Researcher: The target is a CDI immunity protein domain-containing protein from Bacillales.

Target sequence: MRSKLQEKDLLEQIHFPVIAFFNTVPSSNFMRTVEQMSVGIGTGINAVDCSFPDDVEEDEEKFDGVRFSVHDEEVILNYVTFYYYLNLACKNYVDAFPDDRNELENYLSSIRKRYLH

Starting minibinder: PSEFSGFLSSLGNEEASIELIRAIEEDIEELIEEEGEEDEDVKEIVRGFTWIIDFLAKIYEELQ

Computed backbone of the complex, before any changes:
């Protein structure tokens, strides 16, 4: 299957943990991963992680945005930039799995309402 | 809306990039030992990790 994101999709090279995350999520777990994002829950796959503000413990430093990491390399995206990468990954997923289009669009709509007003 | 980056940058640092690459190689070996290389989910994860390695190596060649 084609990668969900490509190097040419990067807005900045320091965003590479975002591509690492979306390209590492197995296709079998992609819909669940996006569903979790729609309710503010991140996912970890070995050393690759996506975290939302509500994923952290109360005694940990809060952040605003969506955090992506590979080991100690991390980036925190504002929600507009996060949605850019998410939407592009979803388009590439649907190209391979067109039957999931409507359900995925529902999750994207929820994400827009939750974070992008 | 601002982007915030709280990380140790490996981009433009050969030693840090080599250490990150080696850490990812260890992740691949551990995953295969624990889950088996024939599993389709494992294959997709390994491809993702391989992308990271190739990306880091390419950036260092471009910065030379």
């Amino acid at each position: 299957m084609r990668s969900k994101l490509q190097e040419k999709d990067l807005l900045e090279q320091i965003h590479f943990p975002v591509i690492a995350f979306f390209n590492t999520v197995p296709s079998s777990n992609f819909m669940r991963t996006v569903e979790q994002m729609s309710v503010g829950i991140g996912t970890g796959i070995n050393a690759v992680d996506c975290s939302f503000p509500d994923d952290v413990e109360e005694d940990e430093e809060k952040f605003d945005g969506v955090r992506f990491s590979v080991h100690d390399e991390e980036v925190i995206l504002n929600y507009v930039t996060f949605y850019y990468y998410l939407n592009l990954a979803c388009k590439n997923y649907v190209d391979a799995f067109p039957d999931d289009r409507n359900e995925l669009e529902n999750y994207l709509s929820s994400i827009r309402k939750r974070y992008l007003h | 809306p601002s982007e915030f980056s709280g990380f140790l940058s490996s981009l433009g640092n050969e030693e840090a990039s080599i250490e990150l690459i080696r850490a990812i190689e260890e992740d691949i070996e551990e995953l295969i030992e624990e889950e088996g290389e024939e599993d389709e989910d494992v294959k997709e994860i390994v491809r993702g990790f391989t992308w990271i390695i190739d990306f880091l190596a390419k950036i260092y060649e471009e910065l030379q």

Modeller: All structures and binding outcomes here are computed, with designs judged by their predicted interfaces rather than by measurement.

Researcher: What happens with the binder edits E3V, I24L and F49L?

Modeller: Predicted affinity is higher, and all three are carried forward. On the binder's first helix, Leu24 keeps isoleucine's contact with target Val70 and also reaches His71. On the second helix, Phe49 rests against target Thr24 and Asn46, which the smaller Leu49 only grazes. Nearby, binder Ile45 gains target Asn46, and binder Ile52 gains target Phe16. Val3, in the opening loop, makes no lasting contact. The helices may fit more snugly, though no single edit can take the credit.

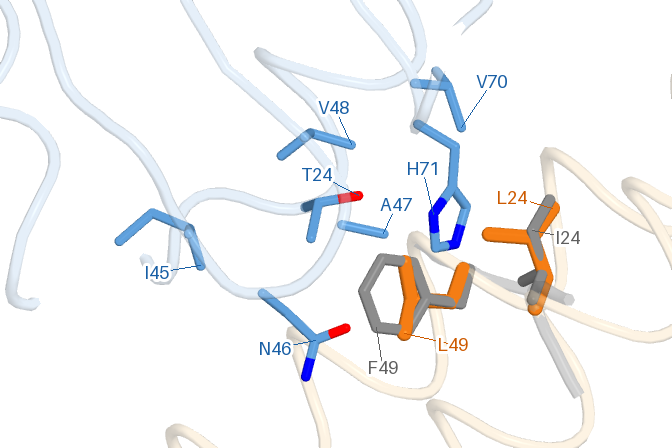
F49L and I24L near target Thr24, Asn46, Val70 and His71, with old side chains gray, new ones orange and target residues blue. Here and below, any dashes link polar atoms that lie close in one sampled model; only those that persist from model to model count as bonds in the text.

Researcher: What about F4G and S10K in the opening loop?

Modeller: Predicted affinity is about level with the best design so far, so neither is kept. Binder Ser10 hydrogen-bonds to target Glu73. Lys10 makes a backbone hydrogen bond there, but no salt bridge despite its opposite charge. Phe4 has no stable contact to lose, and Gly4 merely brushes the target.

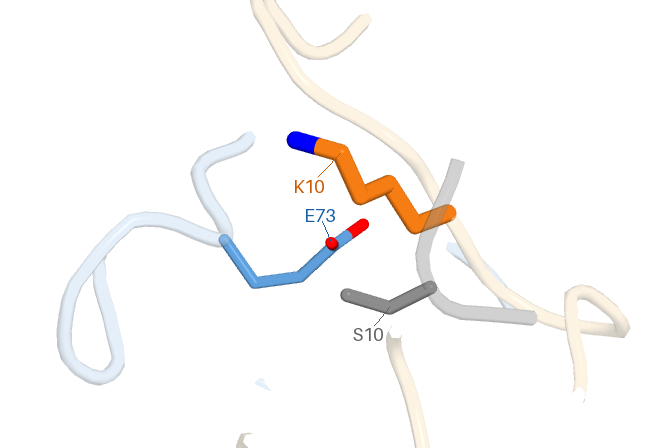
S10K beside target Glu73.

Researcher: And L24D, D27G and E44I?

Modeller: They are predicted to weaken binding greatly, and are dropped. The candidate cannot be placed confidently on the target, so only the old contacts offer clues. Aspartate puts a charge where binder Leu24 meets target Val70 and His71. Glycine removes the side chain that hydrogen-bonds to His71 and may loosen the first helix. On the second helix, isoleucine cannot reproduce Glu44's side-chain hydrogen bonds to target Ser27.

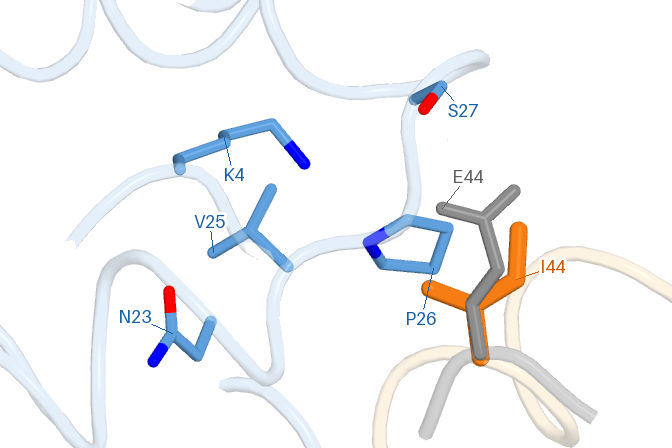
E44I laid onto the earlier design's pose, near target Lys4, Pro26 and Ser27.

Researcher: How do F7N and E44W fare?

Modeller: The score is essentially unchanged, and both are set aside. Binder Trp44 gives up glutamate's hydrogen bonds to target Ser27, but lies against Met1, Pro26 and Ser27. Its broad ring may compensate, even though binder Ile45 loses target Pro26 and binder Trp51 loses target Ala20. In the loop, neither Phe7 nor Asn7 engages the target firmly.

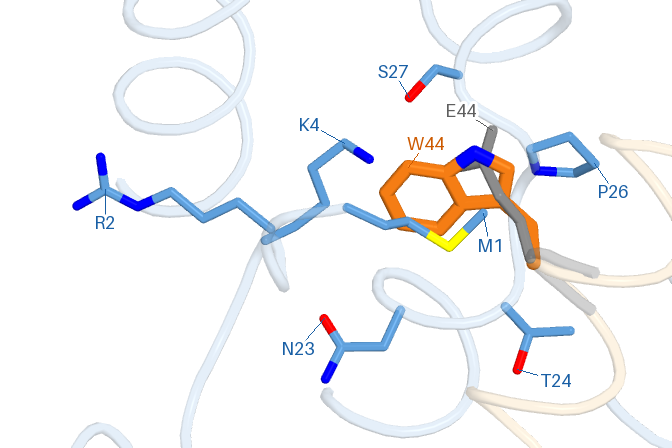
E44W near target Met1, Pro26 and Ser27.

Researcher: What do R47F, F55V and I59N do on the second helix?

Modeller: The candidate underperforms in silico and is discarded. Binder Phe55 spans target Glu7, Leu10 and Phe16, whereas the short Val55 reaches only Phe16. Phe47 loses arginine's hydrogen bond to the backbone of target Met1, and Asn59 loses a faint touch on Gln13. Binder Leu11, Leu24 and Ile45 each shed a contact too. Reduced nonpolar coverage is a plausible cause.

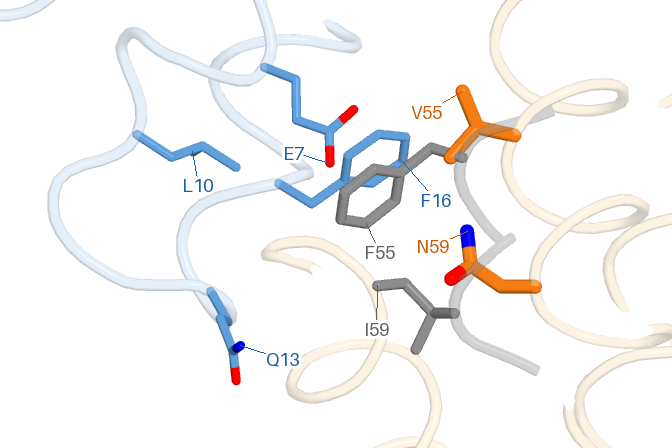
F55V and I59N near target Glu7, Leu10, Gln13 and Phe16.

Researcher: Suppose the edits are D41I and L49Q.

Modeller: Predicted affinity is much lower, so neither stays. On the second helix, binder Ile41 still meets target Pro26 but lacks aspartate's hydrogen bond to Ser28. Gln49 replaces leucine's light contacts with hydrogen bonds to target Asn46 and the Ala47 backbone, while binder Trp51 loses target Glu7. A polar group must shed water to enter an interface, and the new bonds may not repay that cost.

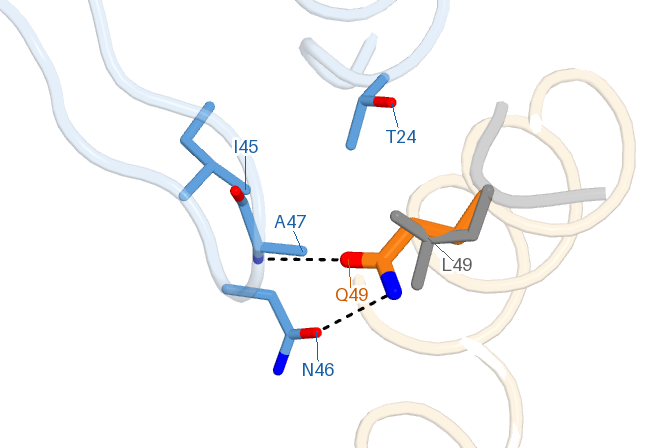
L49Q near target Thr24, Asn46 and Ala47.

Researcher: How about L24I, D27S and E44A?

Modeller: This candidate is inferior by the score and is not retained. Binder Ile24 keeps target Val70 but loses His71, while binder Ser27 preserves aspartate's hydrogen bond to that histidine. Ala44 touches only target Pro26, with neither glutamate's bonds nor tryptophan's breadth. Losing contact with target Ser27 may therefore contribute.

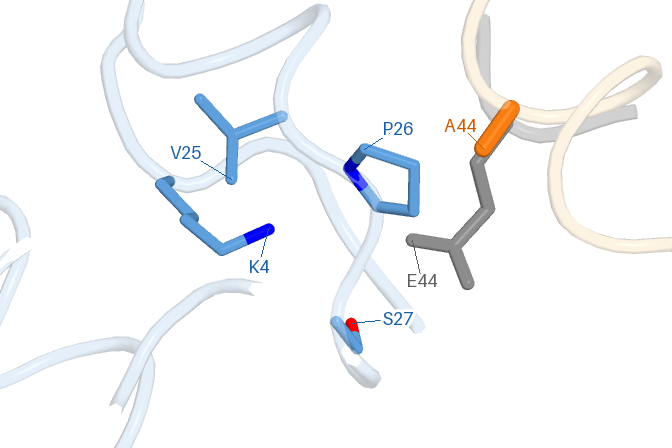
E44A near target Pro26 and Ser27.

Researcher: What comes of R47Y and G48Q?

Modeller: The pair underperforms badly in silico and is dropped. Binder Gly48, on the second helix, just skims target Asn23 and Thr24. Gln48 presses against both and hydrogen-bonds to Ser3, but binder Ile45, Trp51 and Thr-free neighbour Ile52 each lose a target contact. The added bulk may wedge the helix away. Tyr47 also loses arginine's bond to target Met1.

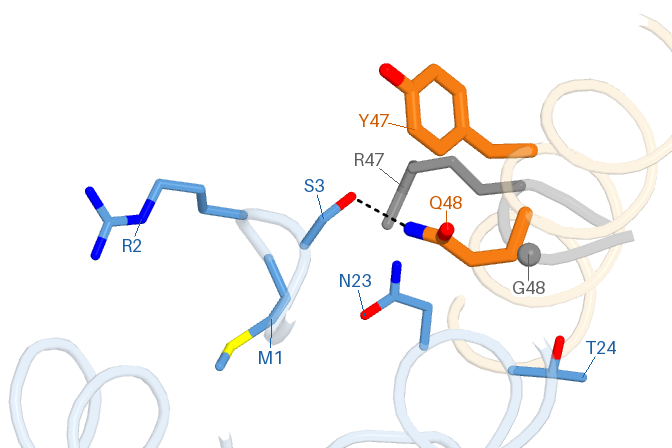
G48Q and R47Y near target Met1, Ser3, Asn23 and Thr24.

Researcher: What about P1S and F4R at the binder's N-terminus?

Modeller: They are predicted to strengthen binding, and both join the best design so far. Neither Pro1 nor Phe4 holds the target steadily. Now binder Ser1 makes a backbone hydrogen bond to target Asn78, and Arg4 lies against Ile76, which suits the nonpolar stem of an arginine. Together they may help tether the loop.

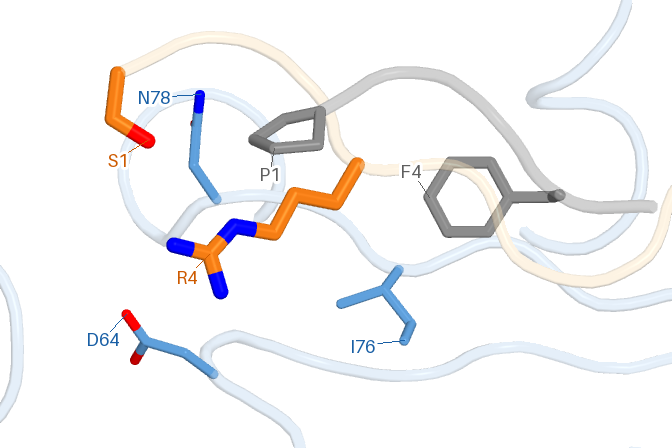
F4R and P1S near target Asp64, Ile76 and Asn78, with the old binder laid onto the new pose.

Researcher: And R4M, A23S and L49S?

Modeller: Predicted affinity is lower, so these are left behind. Binder Met4 loses target Ile76 and only brushes Glu12. On the first helix, Ser23 meets target His71 just as alanine does. Leu49, which by now sits against target Thr24, becomes a small polar serine that scarcely reaches it. Either lost contact could matter.

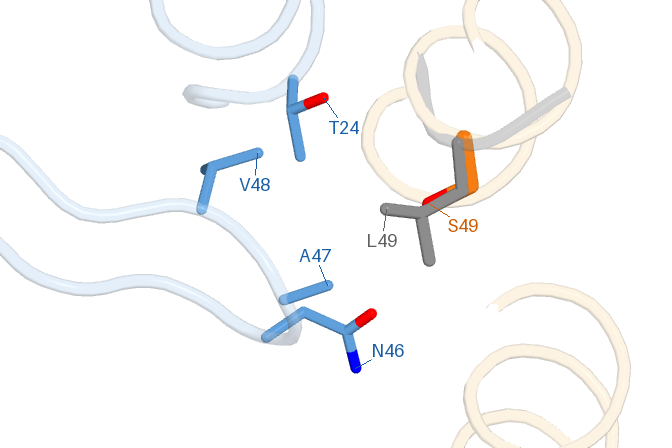
L49S near target Thr24, Asn46 and Ala47.

Researcher: What is the effect of F7H, S9K and L56M?

Modeller: The candidate performs about equally in silico, and the edits are not adopted. In the binder's loop, His7 skims target Glu73 and Glu74 much as phenylalanine does. Lys9 loses serine's side-chain bond to Glu73 but keeps the backbone bond. On the second helix, Met56 preserves leucine's nonpolar contact with target Phe16, although binder Trp51 and Ile52 lose theirs.

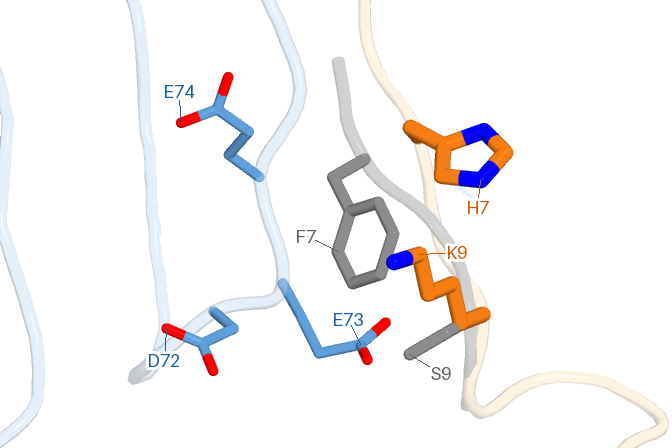
F7H and S9K near target Asp72, Glu73 and Glu74.

Researcher: How do S10A and I52T compare?

Modeller: This candidate is superior by the score, and both edits are carried forward. Binder Ala10 keeps serine's backbone bond and packing with target Glu73, so the hydroxyl seems dispensable. On the second helix, Thr52, branched like isoleucine but smaller, retains target Phe16 and Ala20 while losing Val70. Binder Glu44 gains target Met1, and binder Trp51 loses Phe16. These contacts do not readily explain the gain.

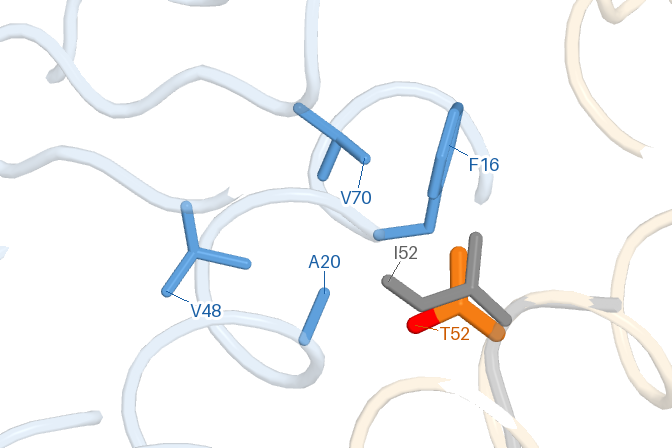
I52T near target Phe16, Ala20 and Val70.

Researcher: What happens with L8E, D41Q and E44L?

Modeller: They are predicted to weaken binding sharply, and none is kept. Binder Glu44 now touches target Met1, Pro26 and Ser27, hydrogen-bonds to Ser27 and forms a salt bridge with Lys4. Leu44 retains only Pro26, making it the likeliest cause. Gln41 preserves aspartate's contacts with target Pro26 and Ser28, and Glu8 gives up only faint loop contacts.

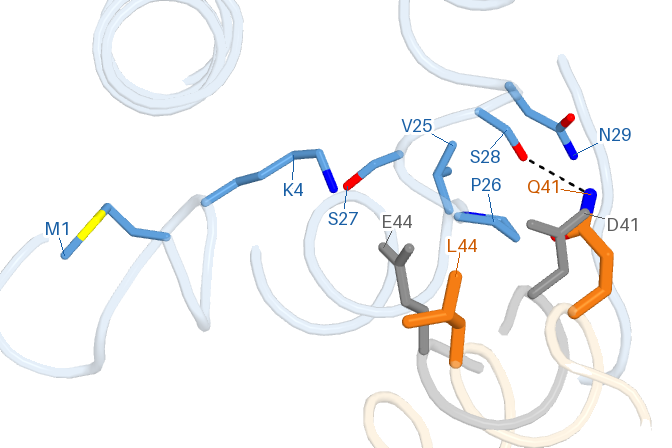
E44L and D41Q near target Lys4, Pro26, Ser27 and Ser28.

Researcher: And G6N with E61K?

Modeller: Predicted affinity hardly moves, and the best design so far stands. Neither binder position, one in the loop and one late in the second helix, engages the target before or after. That may be why even a charge reversal passes unnoticed.

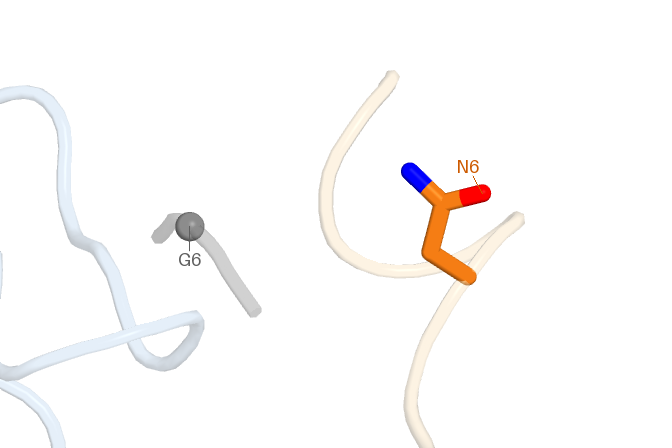
G6N, with the old binder laid onto the new pose and no target residue close enough to draw.

Researcher: What about R47A and A57S?

Modeller: The score is much the same, so they are set aside. Binder Arg47 only grazes target Met1 at this stage, and alanine loses that touch. Position 57, also on the second helix, makes no steady contact as either residue. The long arginine appears unnecessary here.

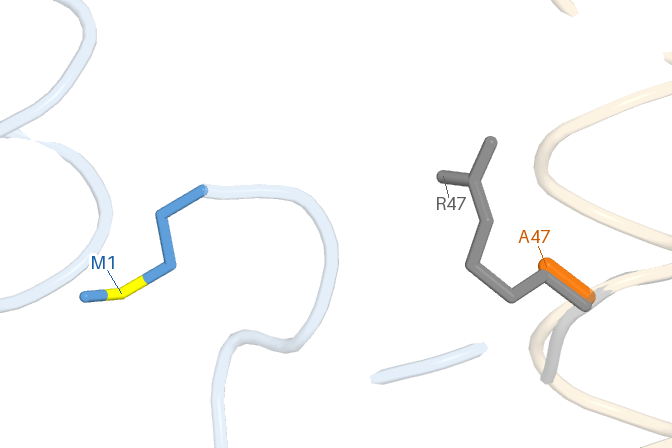
R47A near target Met1.

Researcher: How do S5P, F7P and R47A fare together?

Modeller: They make no clear difference in silico and are not kept. The prolines restrict the binder's loop and remove its glancing contacts with target Glu73 and Glu74 at these positions. Ala47 again loses target Met1. Binder Glu44 packs less against target Met1 and Ser27, apparently at little cost.

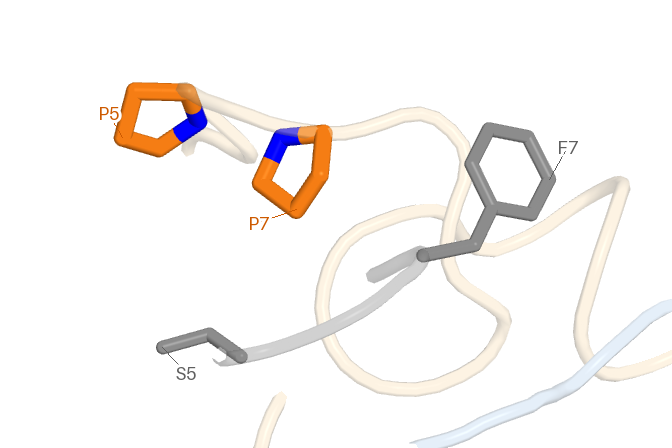
F7P and S5P, with the old binder laid onto the new pose and no target residue close enough to draw.

Researcher: Suppose the loop takes S5D and L11V.

Modeller: Predicted affinity is comparable, and neither edit is adopted. Binder Val11 reaches the same target residues as leucine, Gln13, Ile14 and Phe16, so a shorter nonpolar side chain seems sufficient. Asp5 loses serine's slight touch on target Glu74, while binder Phe7 settles against target Asp72 and Glu73.

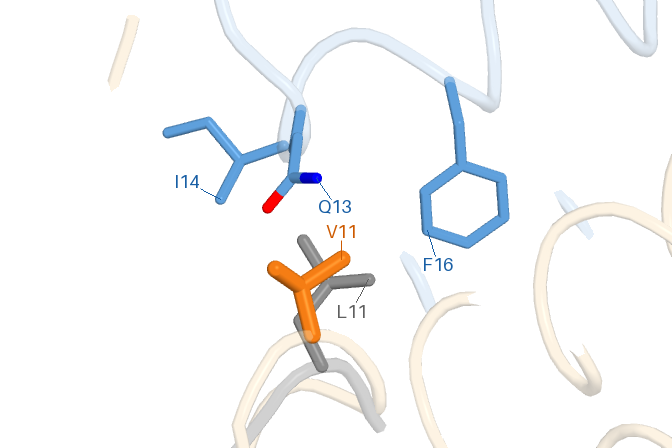
L11V near target Gln13, Ile14 and Phe16.

Researcher: What do S5N and E40Q do?

Modeller: The candidate roughly ties by the score, leaving the best design so far in place. Binder Ser5 barely reaches target Glu74, and Glu40, on the second helix, barely reaches target Met1. Both replacements lose these touches, which suggests that they contribute little.

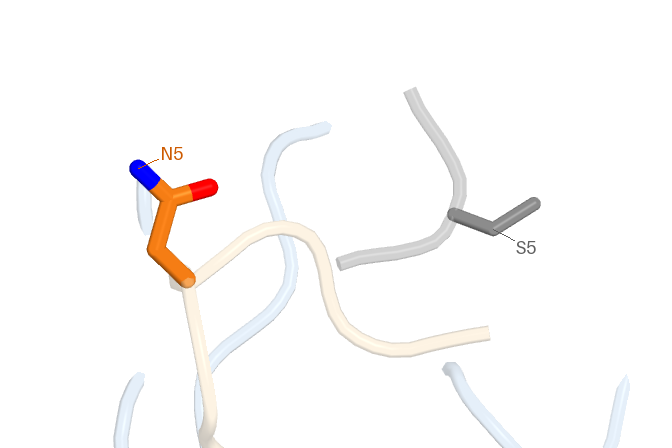
S5N, with the old binder laid onto the new pose and no target residue close enough to draw.

Researcher: And D27S with G48Q?

Modeller: Predicted affinity is far lower, and both are discarded. This time binder Ser27 loses the hydrogen bond to target His71, and binder Leu24 loses that histidine too. Gln48 again pushes against target Asn23 and Thr24 and bonds to Ser3. Both candidates containing Gln48 do very poorly, which suggests crowding, although that edit never appears alone.

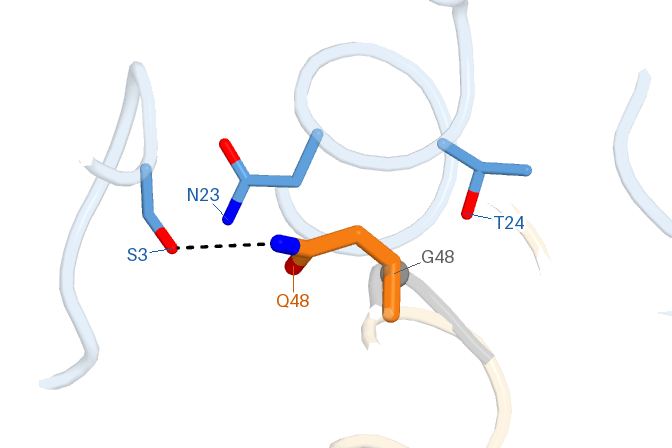
G48Q near target Ser3, Asn23 and Thr24.

Researcher: Which design is best overall?

Modeller: It is the one carrying P1S, E3V, F4R, S10A, I24L, F49L and I52T. It far outperforms the start in silico, and its interface is predicted confidently.

Final sequence: SSVRSGFLSALGNEEASIELIRALEEDIEELIEEEGEEDEDVKEIVRGLTWTIDFLAKIYEELQ

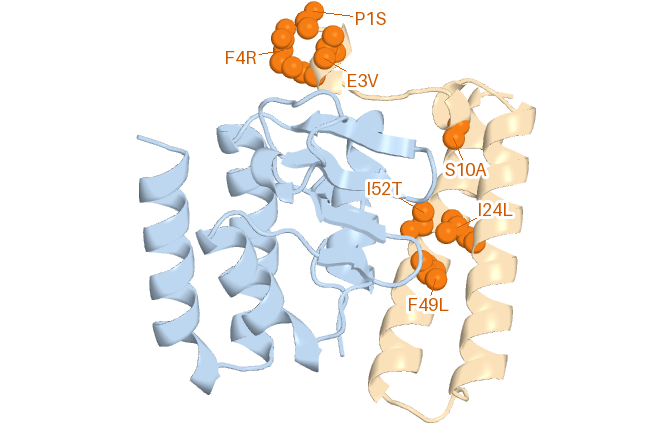
The whole final complex, with the target pale blue, the binder pale orange and side chains that differ from the start as orange spheres.

Researcher: What does this target want from a binder?

Modeller: The predictions favor nonpolar coverage around target Phe16, supplied by binder Leu11, Phe55 and Leu56 alongside the compact Thr52. Valine at 11 and methionine at 56 are tolerated. Binder Trp51 covers target Ile19 and Ala20, binder Ile45 and Leu49 cover target Thr24, and binder Lys58 pairs with target Glu7. On the first helix, Leu20, Ala23, Leu24 and Asp27 gather around target His71.

They also favor a hydrogen-bonding side chain at binder position 41 for target Ser28, and one at 44 that reaches target Ser27, either glutamate or the broad tryptophan. The binder's loop holds target Glu73 through Ser9 and the Ala10 backbone. Ser1 and Arg4 arrive with a gain, though their contacts do not persist firmly in the final model.

The predictions disfavor candidates with glutamine replacing binder Gly48, aliphatic residues at 44, polar residues at 49, aspartate at 24 or valine at 55. Since these edits all come in combinations, each warning is an inference.